# Mutating a minibinder against MraZ

The target is the transcriptional regulator MraZ from Erysipelotrichia.

Target sequence: MFFGTYFHTLDNKGRIVIPSKLRAEAGRLVYILKGFDGALSIYKENEFDDLVKEIESLPFNKKNSRDYLRIQLASACQLEVDQQGRVQLPAHLLAKYGISKEVIIIGVGDHMEVWDKTTYEQYEKKVEQDFEKIAENLESHDL

Starting binder, 77 residues: QRLRFKSPEDKERFRRLFRQFRRLMARLRAARAGDGDDDDADDGYRLYRAHAIRFVRYLLSRNPDPLIEFLEAVLAQ

In silico complex, binder last:
Amino acid sequence: MFFGTYFHTLDNKGRIVIPSKLRAEAGRLVYILKGFDGALSIYKENEFDDLVKEIESLPFNKKNSRDYLRIQLASACQLEVDQQGRVQLPAHLLAKYGISKEVIIIGVGDHMEVWDKTTYEQYEKKVEQDFEKIAENLESHDL
Amino acid sequence: QRLRFKSPEDKERFRRLFRQFRRLMARLRAARAGDGDDDDADDGYRLYRAHAIRFVRYLLSRNPDPLIEFLEAVLAQ
């Protein structure tokens, strides 16, 4: 599983180093795709395969969920982790998500997320304000 | 947003951990409401913020195992 928060920079070719603590778990091939809340998602190969299988198993009456996940998968790019532990992020995803020089990588269990630093800091303030509401909703509706 | 537990035991385990986590978070948040001249109060609030972020992002995992493991690690301290 992927854990931790790591600060990195993009180089002039749009490459980031995968944090050394995450590199053995990630392997040599990873998949980057559109994520939630302004982040890009990076999956290791077996977790990406599981995501594909999950979409294929969705029932007919979950059309909106299927369509969202299919669009997310359509954005997916296979990336090779180079000998220096770097991946080259697709320029169109960097542009769409406003990801510039300063980057934050976080492990979120079954995948990693890549954030523009400024976007992450703005999101952090939002979560700080919203945590108690999110926690209450989880307890009331899912538990 | 629904968590998909593998068993009723995992769901009950999560409920217990989650309740303890909410009590911890309330204590950490309350450190901000105290006197602002204490460095320990600032550290408590920094932990509140860090735990809140990780909790919310771990909810995006397709199964509850990462979230359960996170809660166990935080509460073991």

All structures and binding changes here come from a computer model that judges predicted interfaces, not from measurements.

## Ala52 to Ser

The binder's Ala52, in its second helix, rests against the target's Phe131. If we swap in Ser, is the binder predicted to hold on any differently?

Yes, it loses much of its predicted hold, and no reliable bound structure emerges. A hydroxyl may be poorly accommodated against the nonpolar ring. The starting design remains the parent sequence, the best so far, on which each step builds.

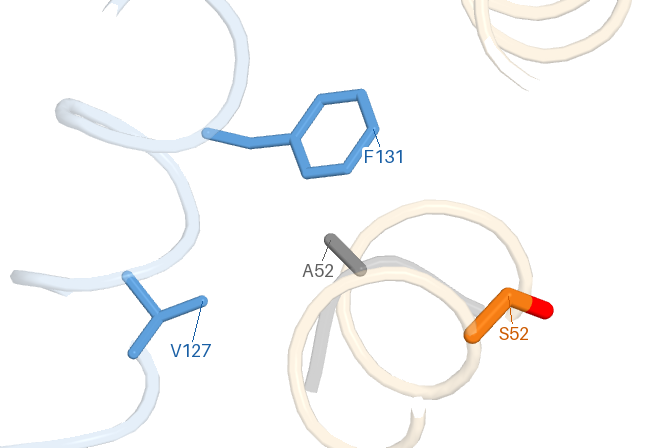
Ala52 to Ser, laid onto the parent's pose near the target's Val127 and Phe131, with the old side chain gray, the new one orange and target residues blue. Only one of the repeated predictions is pictured each time, with dashes for its possible hydrogen bonds; only those that persist from model to model count as bonds in the text.

## Ala52 to Leu

Leu offers the target's Phe131 a larger nonpolar partner than the binder's Ala52. Does it bring about stronger predicted binding?

No, predicted binding weakens sharply, and the binder's placement becomes uncertain. Taken with Ser, this suggests a snug site that suits a side chain both small and nonpolar. Ala stays.

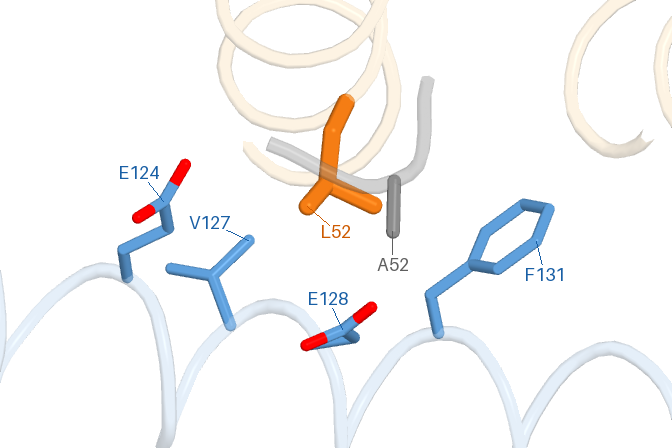
Ala52 to Leu, with the target's Glu124, Val127, Glu128 and Phe131.

## Gln1 to Asp and Leu3 to Phe

In the binder's opening loop, Gln1 grazes the target's Asp142, and Leu3 lies against its Leu138. How would predicted binding shift with Asp and Phe here?

It would likely weaken greatly, with no convincing complex. Charge repulsion from Asp or crowding from Phe could be responsible. Neither is kept.

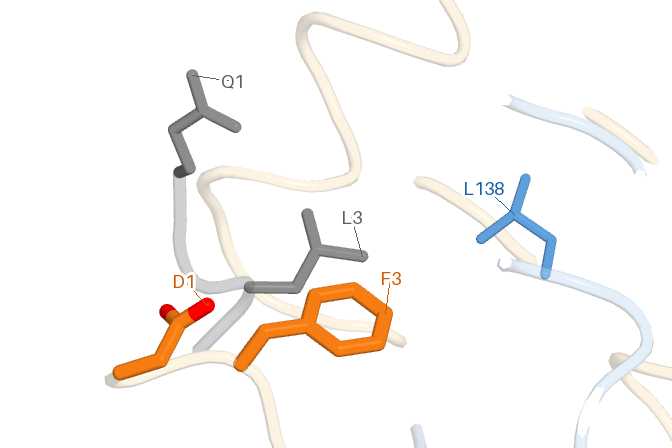
Gln1 to Asp and Leu3 to Phe, with the target's Leu138.

## Tyr45 to Arg

Tyr45, in the binder's second helix, touches and hydrogen-bonds to the target's Glu128. Is predicted binding worse or better with Arg?

Better, and Arg45 joins the parent sequence. It only brushes Glu128, which the binder's Tyr48 now contacts. The binder's Arg4 gains a salt bridge to the target's Glu54, while its Arg62 loses touch with that residue. Positive charge may suit this acidic neighborhood even without direct pairing.

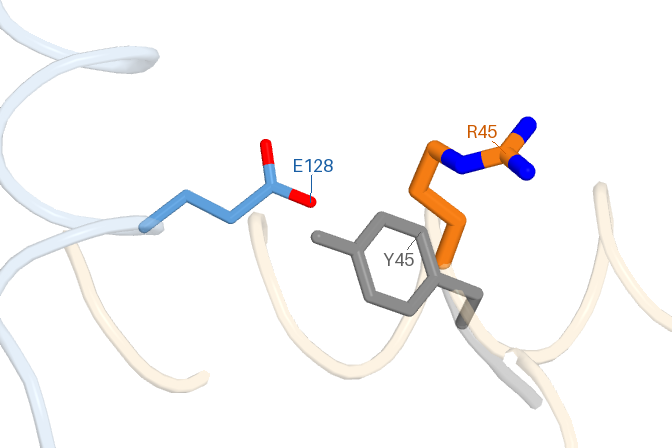
Tyr45 to Arg, with the target's Glu128.

## Arg54 to Ile

The binder's Arg54, also in the second helix, has no lasting contact with the target. Does an Ile variant retain, exceed or fall short of the parent's predicted binding?

It falls far short, with no dependable binding arrangement, so Arg stays. The contacts do not explain this loss.

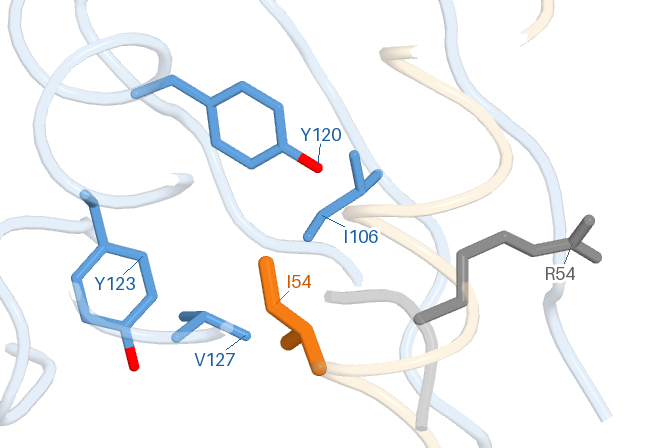
Arg54 to Ile, with the target's Ile106, Tyr120, Tyr123 and Val127.

## Arg49 to Tyr

Nearby, the binder's Arg49 lies along the target's Glu124 and Glu128, forming a salt bridge with the latter. After mutation to Tyr, does predicted binding go down?

Yes, steeply, and the model cannot place the binder with confidence. A neutral ring probably makes a poor substitute for a flexible, positive side chain among these acids. Arg49 is retained.

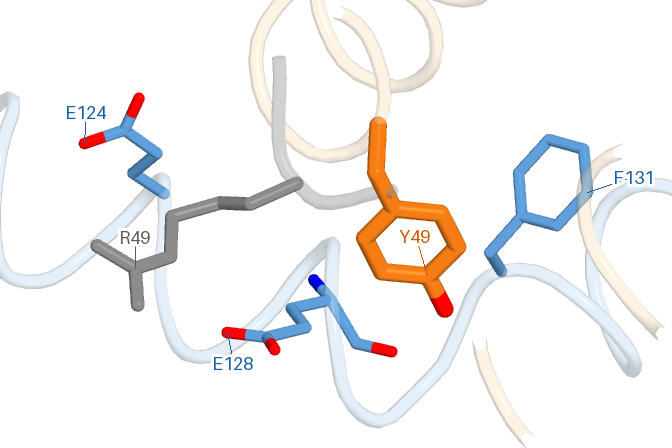
Arg49 to Tyr, laid onto the parent's pose beside the target's Glu124, Glu128 and Phe131.

## Arg22 to Leu and Ile53 to Tyr

Arg22, in the binder's first helix, forms salt bridges with the target's Glu132, Glu136 and Glu139. Ile53, in the second, meets the target's Tyr120, Tyr123 and Glu124. If we swap in Leu and Tyr, respectively, does the predicted hold change?

Yes, it becomes far weaker, with no trustworthy pose. Lost charge pairing, added bulk or both may be to blame. The parent sequence stands.

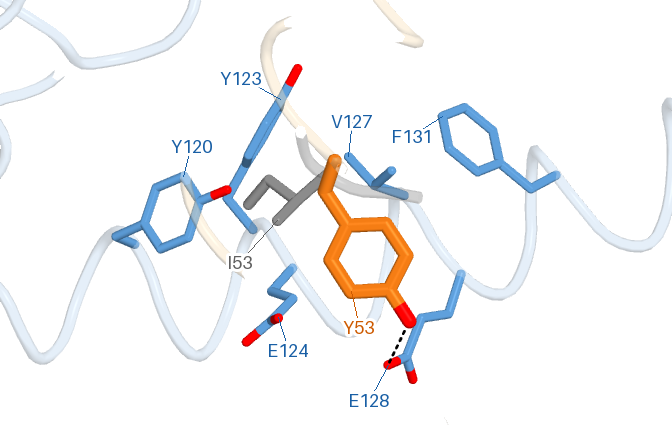
Ile53 to Tyr, with the target's Tyr120, Tyr123, Glu124 and Val127.

## Arg57 to Thr and Leu59 to Tyr

In the binder's second helix, Arg57 forms salt bridges with the target's Asp37 and Glu113, hydrogen-bonds to Tyr123 and touches Ile106, Val108 and Trp115. The binder's Leu59 meets the target's Leu138. Do Thr57 and Tyr59 bring about stronger predicted binding?

No, it weakens greatly, leaving the complex uncertain, and both are dropped. Thr lacks Arg's reach and charge, while Tyr may crowd its site; this step cannot separate the effects.

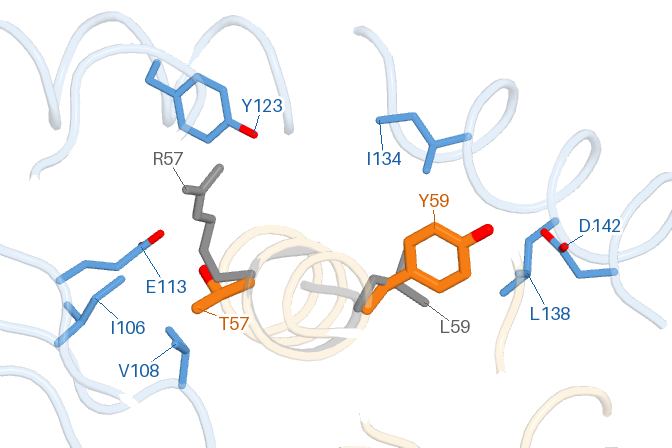
Arg57 to Thr and Leu59 to Tyr, laid onto the parent's pose with the target's Ile106, Glu113, Tyr123 and Leu138.

## Ile53 to Tyr and Ser61 to Leu

The binder's Ile53 sits against the target's Tyr120, Tyr123 and Glu124, while its Ser61 skims the target's Val108 and Asp110. How would predicted binding shift with Tyr53 and Leu61?

It would likely drop a long way, and no clear pose is found. Both side chains grow, and either might obstruct the fit. Neither carries forward.

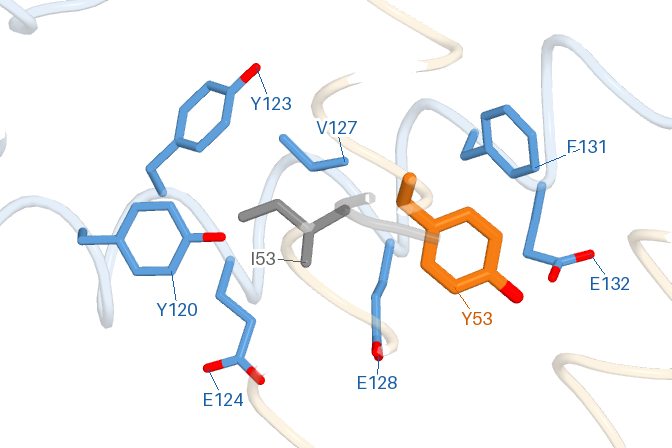
Ile53 to Tyr, with the target's Tyr120, Tyr123, Glu124 and Phe131.

## Leu59 to Gly

The binder's Leu59 makes a nonpolar contact with the target's Leu138. Is predicted binding worse or better with Gly?

Worse, so Leu stays. Gly has no steady target contact, and the binder's Arg4 and Arg22 lose salt bridges to the target's Glu54 and Glu136, respectively. Removing the side chain probably leaves a gap and may loosen the helix.

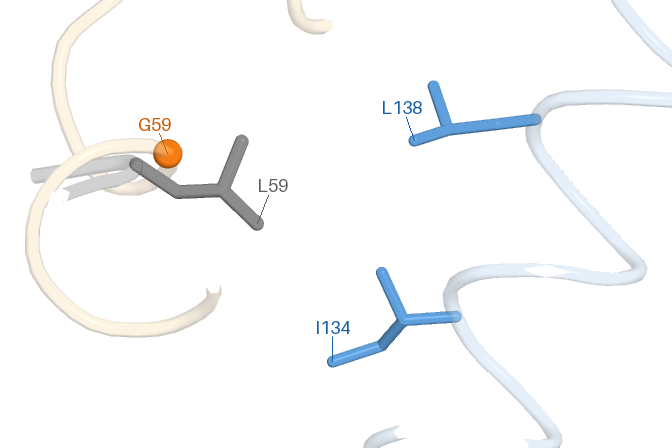
Leu59 to Gly, with the target's Ile134 and Leu138.

## Arg15 to Lys and Ala50 to Gly

Arg15, in the binder's first helix, touches the target's terminal Leu143 and hydrogen-bonds to its backbone. Ala50, in the second, makes no regular target contact. Does a variant with Lys15 and Gly50 retain, exceed or fall short of the parent's predicted binding?

It exceeds it and becomes the parent sequence. Lys15 keeps the Leu143 contact without the hydrogen bond, and Gly50 stays clear of the target. The binder's Ile53 now reaches the target's Val127, and its Arg62 gains a salt bridge to the target's Asp110. The helices may settle more comfortably, but neither mutation can be credited alone.

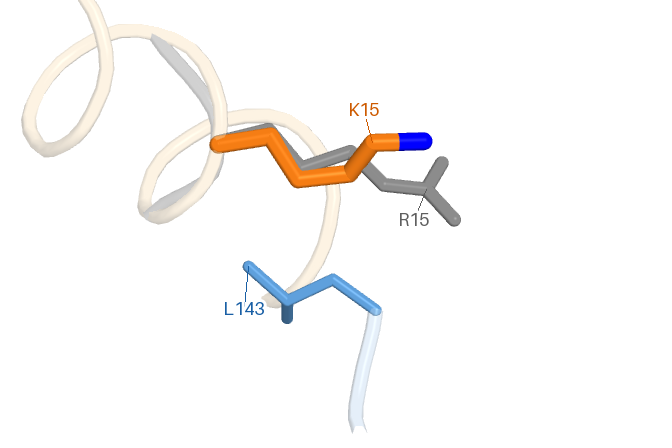
Arg15 to Lys, with the target's Leu143.

## Ile53 to Tyr and Ala73 to Trp

The binder's Ile53 now touches the target's Tyr120, Tyr123, Glu124 and Val127, while Ala73, in its third helix, has no stable target contact. With Tyr53 and Trp73, does predicted binding go down?

Yes, severely, with no credible complex, and the pair is discarded. The recurring Tyr53 looks suspect, although Trp73 could contribute.

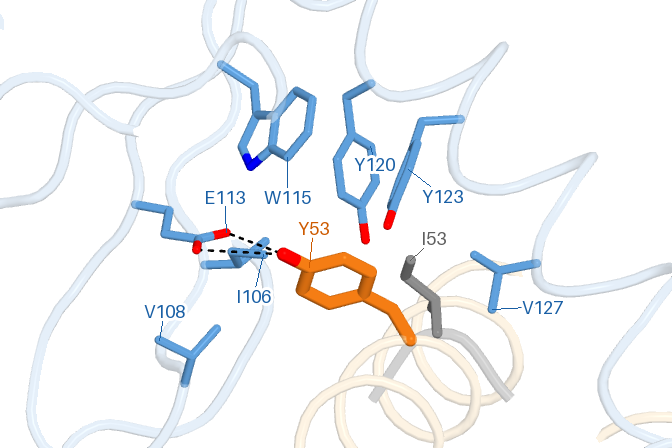
Ile53 to Tyr, with the target's Val108, Glu113, Tyr123 and Val127.

## Ile53 to Tyr and Leu59 to Tyr

The binder's Ile53 and Leu59 meet the same target helical region, around Tyr123 and at Leu138, respectively. If we swap in Tyr at both, is the binder predicted to hold on differently?

Yes, far more weakly, and the parent sequence stands. The pose shifts: Tyr53 touches the target's Val108, Tyr123 and Val127 and hydrogen-bonds to Glu113, while Tyr59 meets its Ile134 and Leu138. The binder's Arg57 loses the target's Ile106. The rings seem to gain contacts at the expense of the overall fit.

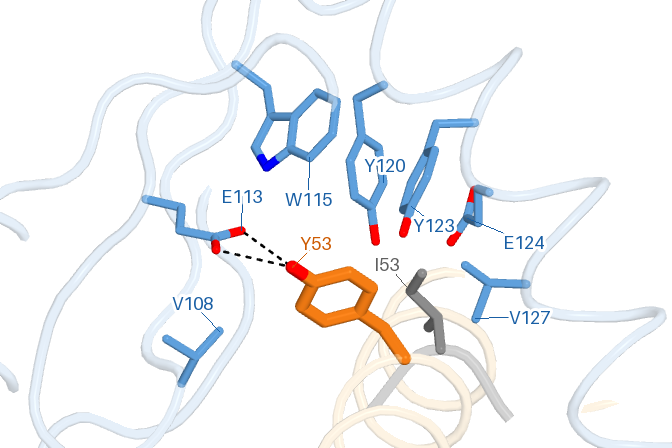
Ile53 to Tyr, with the target's Val108, Glu113, Tyr123 and Val127.

## Phe18 to Met and Arg54 to Phe

Phe18, in the binder's first helix, nestles among the target's Ala135, Leu138, Glu139 and Leu143. The binder's Arg54 just reaches the target's Thr5. Do Met18 and Phe54 bring about stronger predicted binding?

No, it weakens markedly, with no reliable pose, and neither is kept. Met may fill the site less well than a ring, but Ile54 has already fared badly alone, so losing Arg54 might be enough.

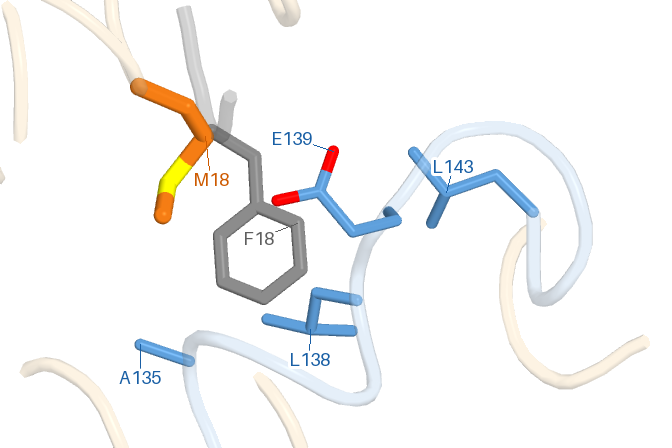
Phe18 to Met, with the target's Ala135, Leu138, Glu139 and Leu143.

## Leu59 to Tyr

This step changes only the binder's Leu59, which leans on the target's Leu138. How would predicted binding shift with Tyr?

It would likely weaken greatly, so Leu remains. Tyr touches the target's Ile134 and Leu138, but the pose moves, and the binder's Phe5 and Ile53 lose the target's Leu143 and Glu124, respectively. With Gly also unfavorable, a medium-sized nonpolar side chain seems to fit best.

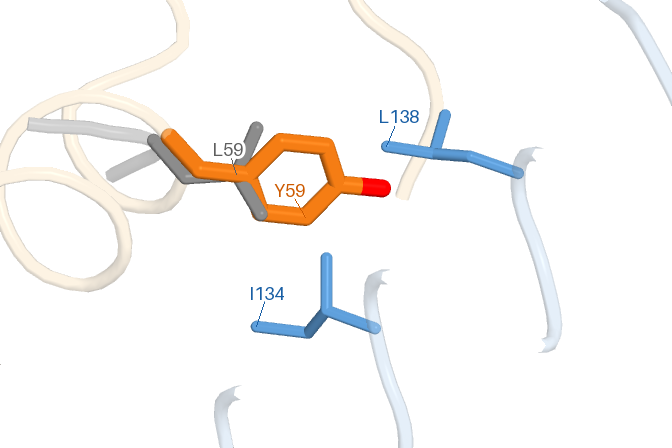
Leu59 to Tyr, with the old binder laid onto the new pose beside the target's Ile134 and Leu138.

## Gln1 to Gly and Arg57 to Thr

The binder's Gln1 lightly touches the target's Asp142. Its Arg57 holds the polar network with the target's Asp37, Glu113 and Tyr123, now including the Phe36 backbone. Is predicted binding worse or better with Gly1 and Thr57?

Worse, and both are set aside. Gly1 still grazes Asp142, but Thr57 reaches only the target's Val108. The lost salt bridges and hydrogen bonds are the likelier cause, though Thr57 is not tested alone.

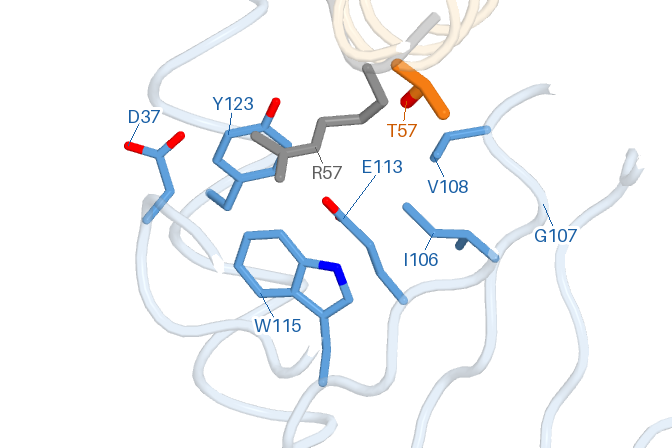
Arg57 to Thr, with the target's Asp37, Val108, Glu113 and Tyr123.

## Arg22 to Gln

The binder's Arg22 pairs with the target's Glu132, Glu136 and Glu139 and touches its Ala135. Does a Gln variant retain, exceed or fall short of the parent's predicted binding?

It falls short, so Arg stays. Gln touches and hydrogen-bonds to Glu139 alone, while the binder's Phe5 and Phe18 lose the target's Leu143. This acidic cluster appears to need positive charge as well as polarity.

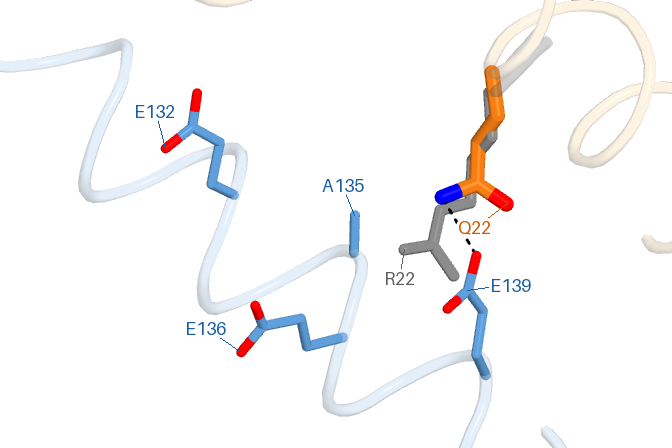
Arg22 to Gln, with the target's Glu132, Ala135, Glu136 and Glu139.

## Ile53 to Ala and Tyr58 to Val

In the binder's second helix, Ile53 meets the target's Tyr120, Tyr123, Glu124 and Val127, and Tyr58 meets its Phe3 and Val108. With Ala53 and Val58, does predicted binding go down?

No, it goes up instead, giving a new parent sequence. Ala53 keeps Tyr123 and Glu124, and Val58 keeps both of Tyr's partners. The binder's Leu3 gains contact with the target's Leu138 and a backbone hydrogen bond to Asp142, although its Arg62 loses a salt bridge to the target's Glu47. Smaller side chains may let the helix seat better, but their separate contributions are unknown.

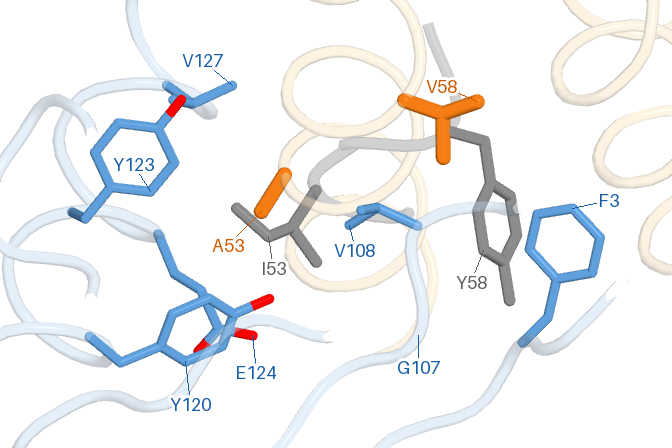
Ile53 to Ala and Tyr58 to Val, with the target's Phe3, Val108, Tyr123 and Glu124.

## Ala53 to Tyr

The binder's Ala53 rests on the target's Tyr123 and Glu124. If we swap in Tyr alone, does the predicted hold change?

Yes, much of it is lost, with no well-defined complex, so Ala stays. This step isolates Tyr53 and agrees with every earlier variant containing it: the ring is probably too large here.

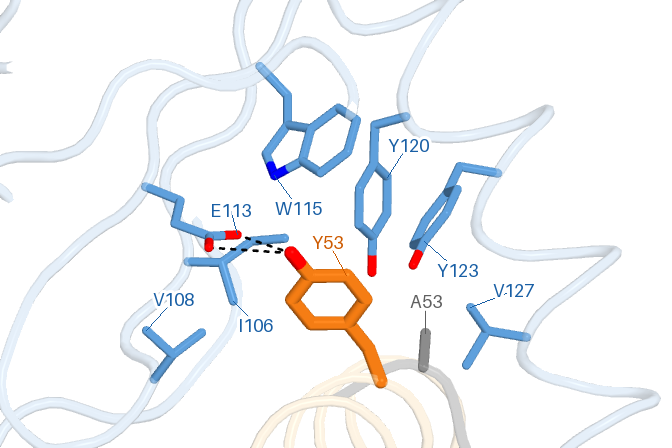
Ala53 to Tyr, with the target's Val108, Glu113, Tyr120 and Tyr123.

## What the predictions favor

The best design carries Arg15 to Lys, Tyr45 to Arg, Ala50 to Gly, Ile53 to Ala and Tyr58 to Val. Its interface is confidently modelled, and its predicted binding is far better than the starting design's.

Final binder: QRLRFKSPEDKERFKRLFRQFRRLMARLRAARAGDGDDDDADDGRRLYRGHAARFVRVLLSRNPDPLIEFLEAVLAQ

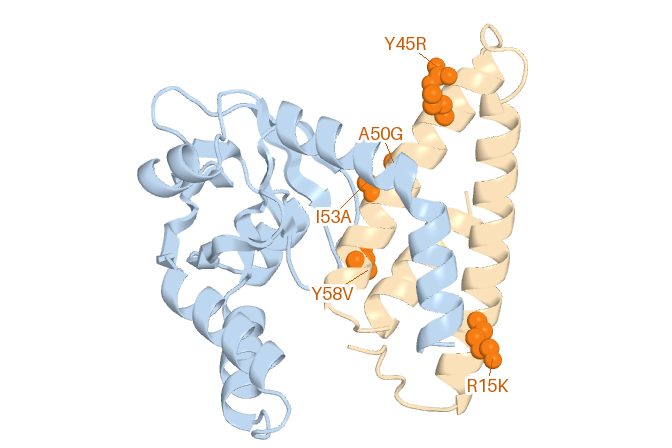
The whole final complex, with the target pale blue, the binder pale orange and side chains that differ from the start as orange spheres.

The predictions favor a close nonpolar fit along the target's C-terminal helical region. The binder's Phe21, Met25, Tyr48, Ala52 and Phe55 surround the target's Phe131, while its Leu3, Phe14, Phe18 and Leu59 meet Leu138. Size matters: the binder does best with Ala at 52, Leu at 59 and Ala at 53 together with Val at 58.

They also favor long, positive side chains facing the target's acids: Arg22 toward Glu132, Glu136 and Glu139, Arg49 toward Glu128, and Arg57 toward Asp37 and Glu113. Arg is preferred at binder positions 45 and 54 too, despite little direct contact.

The changes to avoid, by these predictions, are neutral replacements for those arginines, Ser or Leu at 52, Tyr at 53, and Gly or Tyr at 59.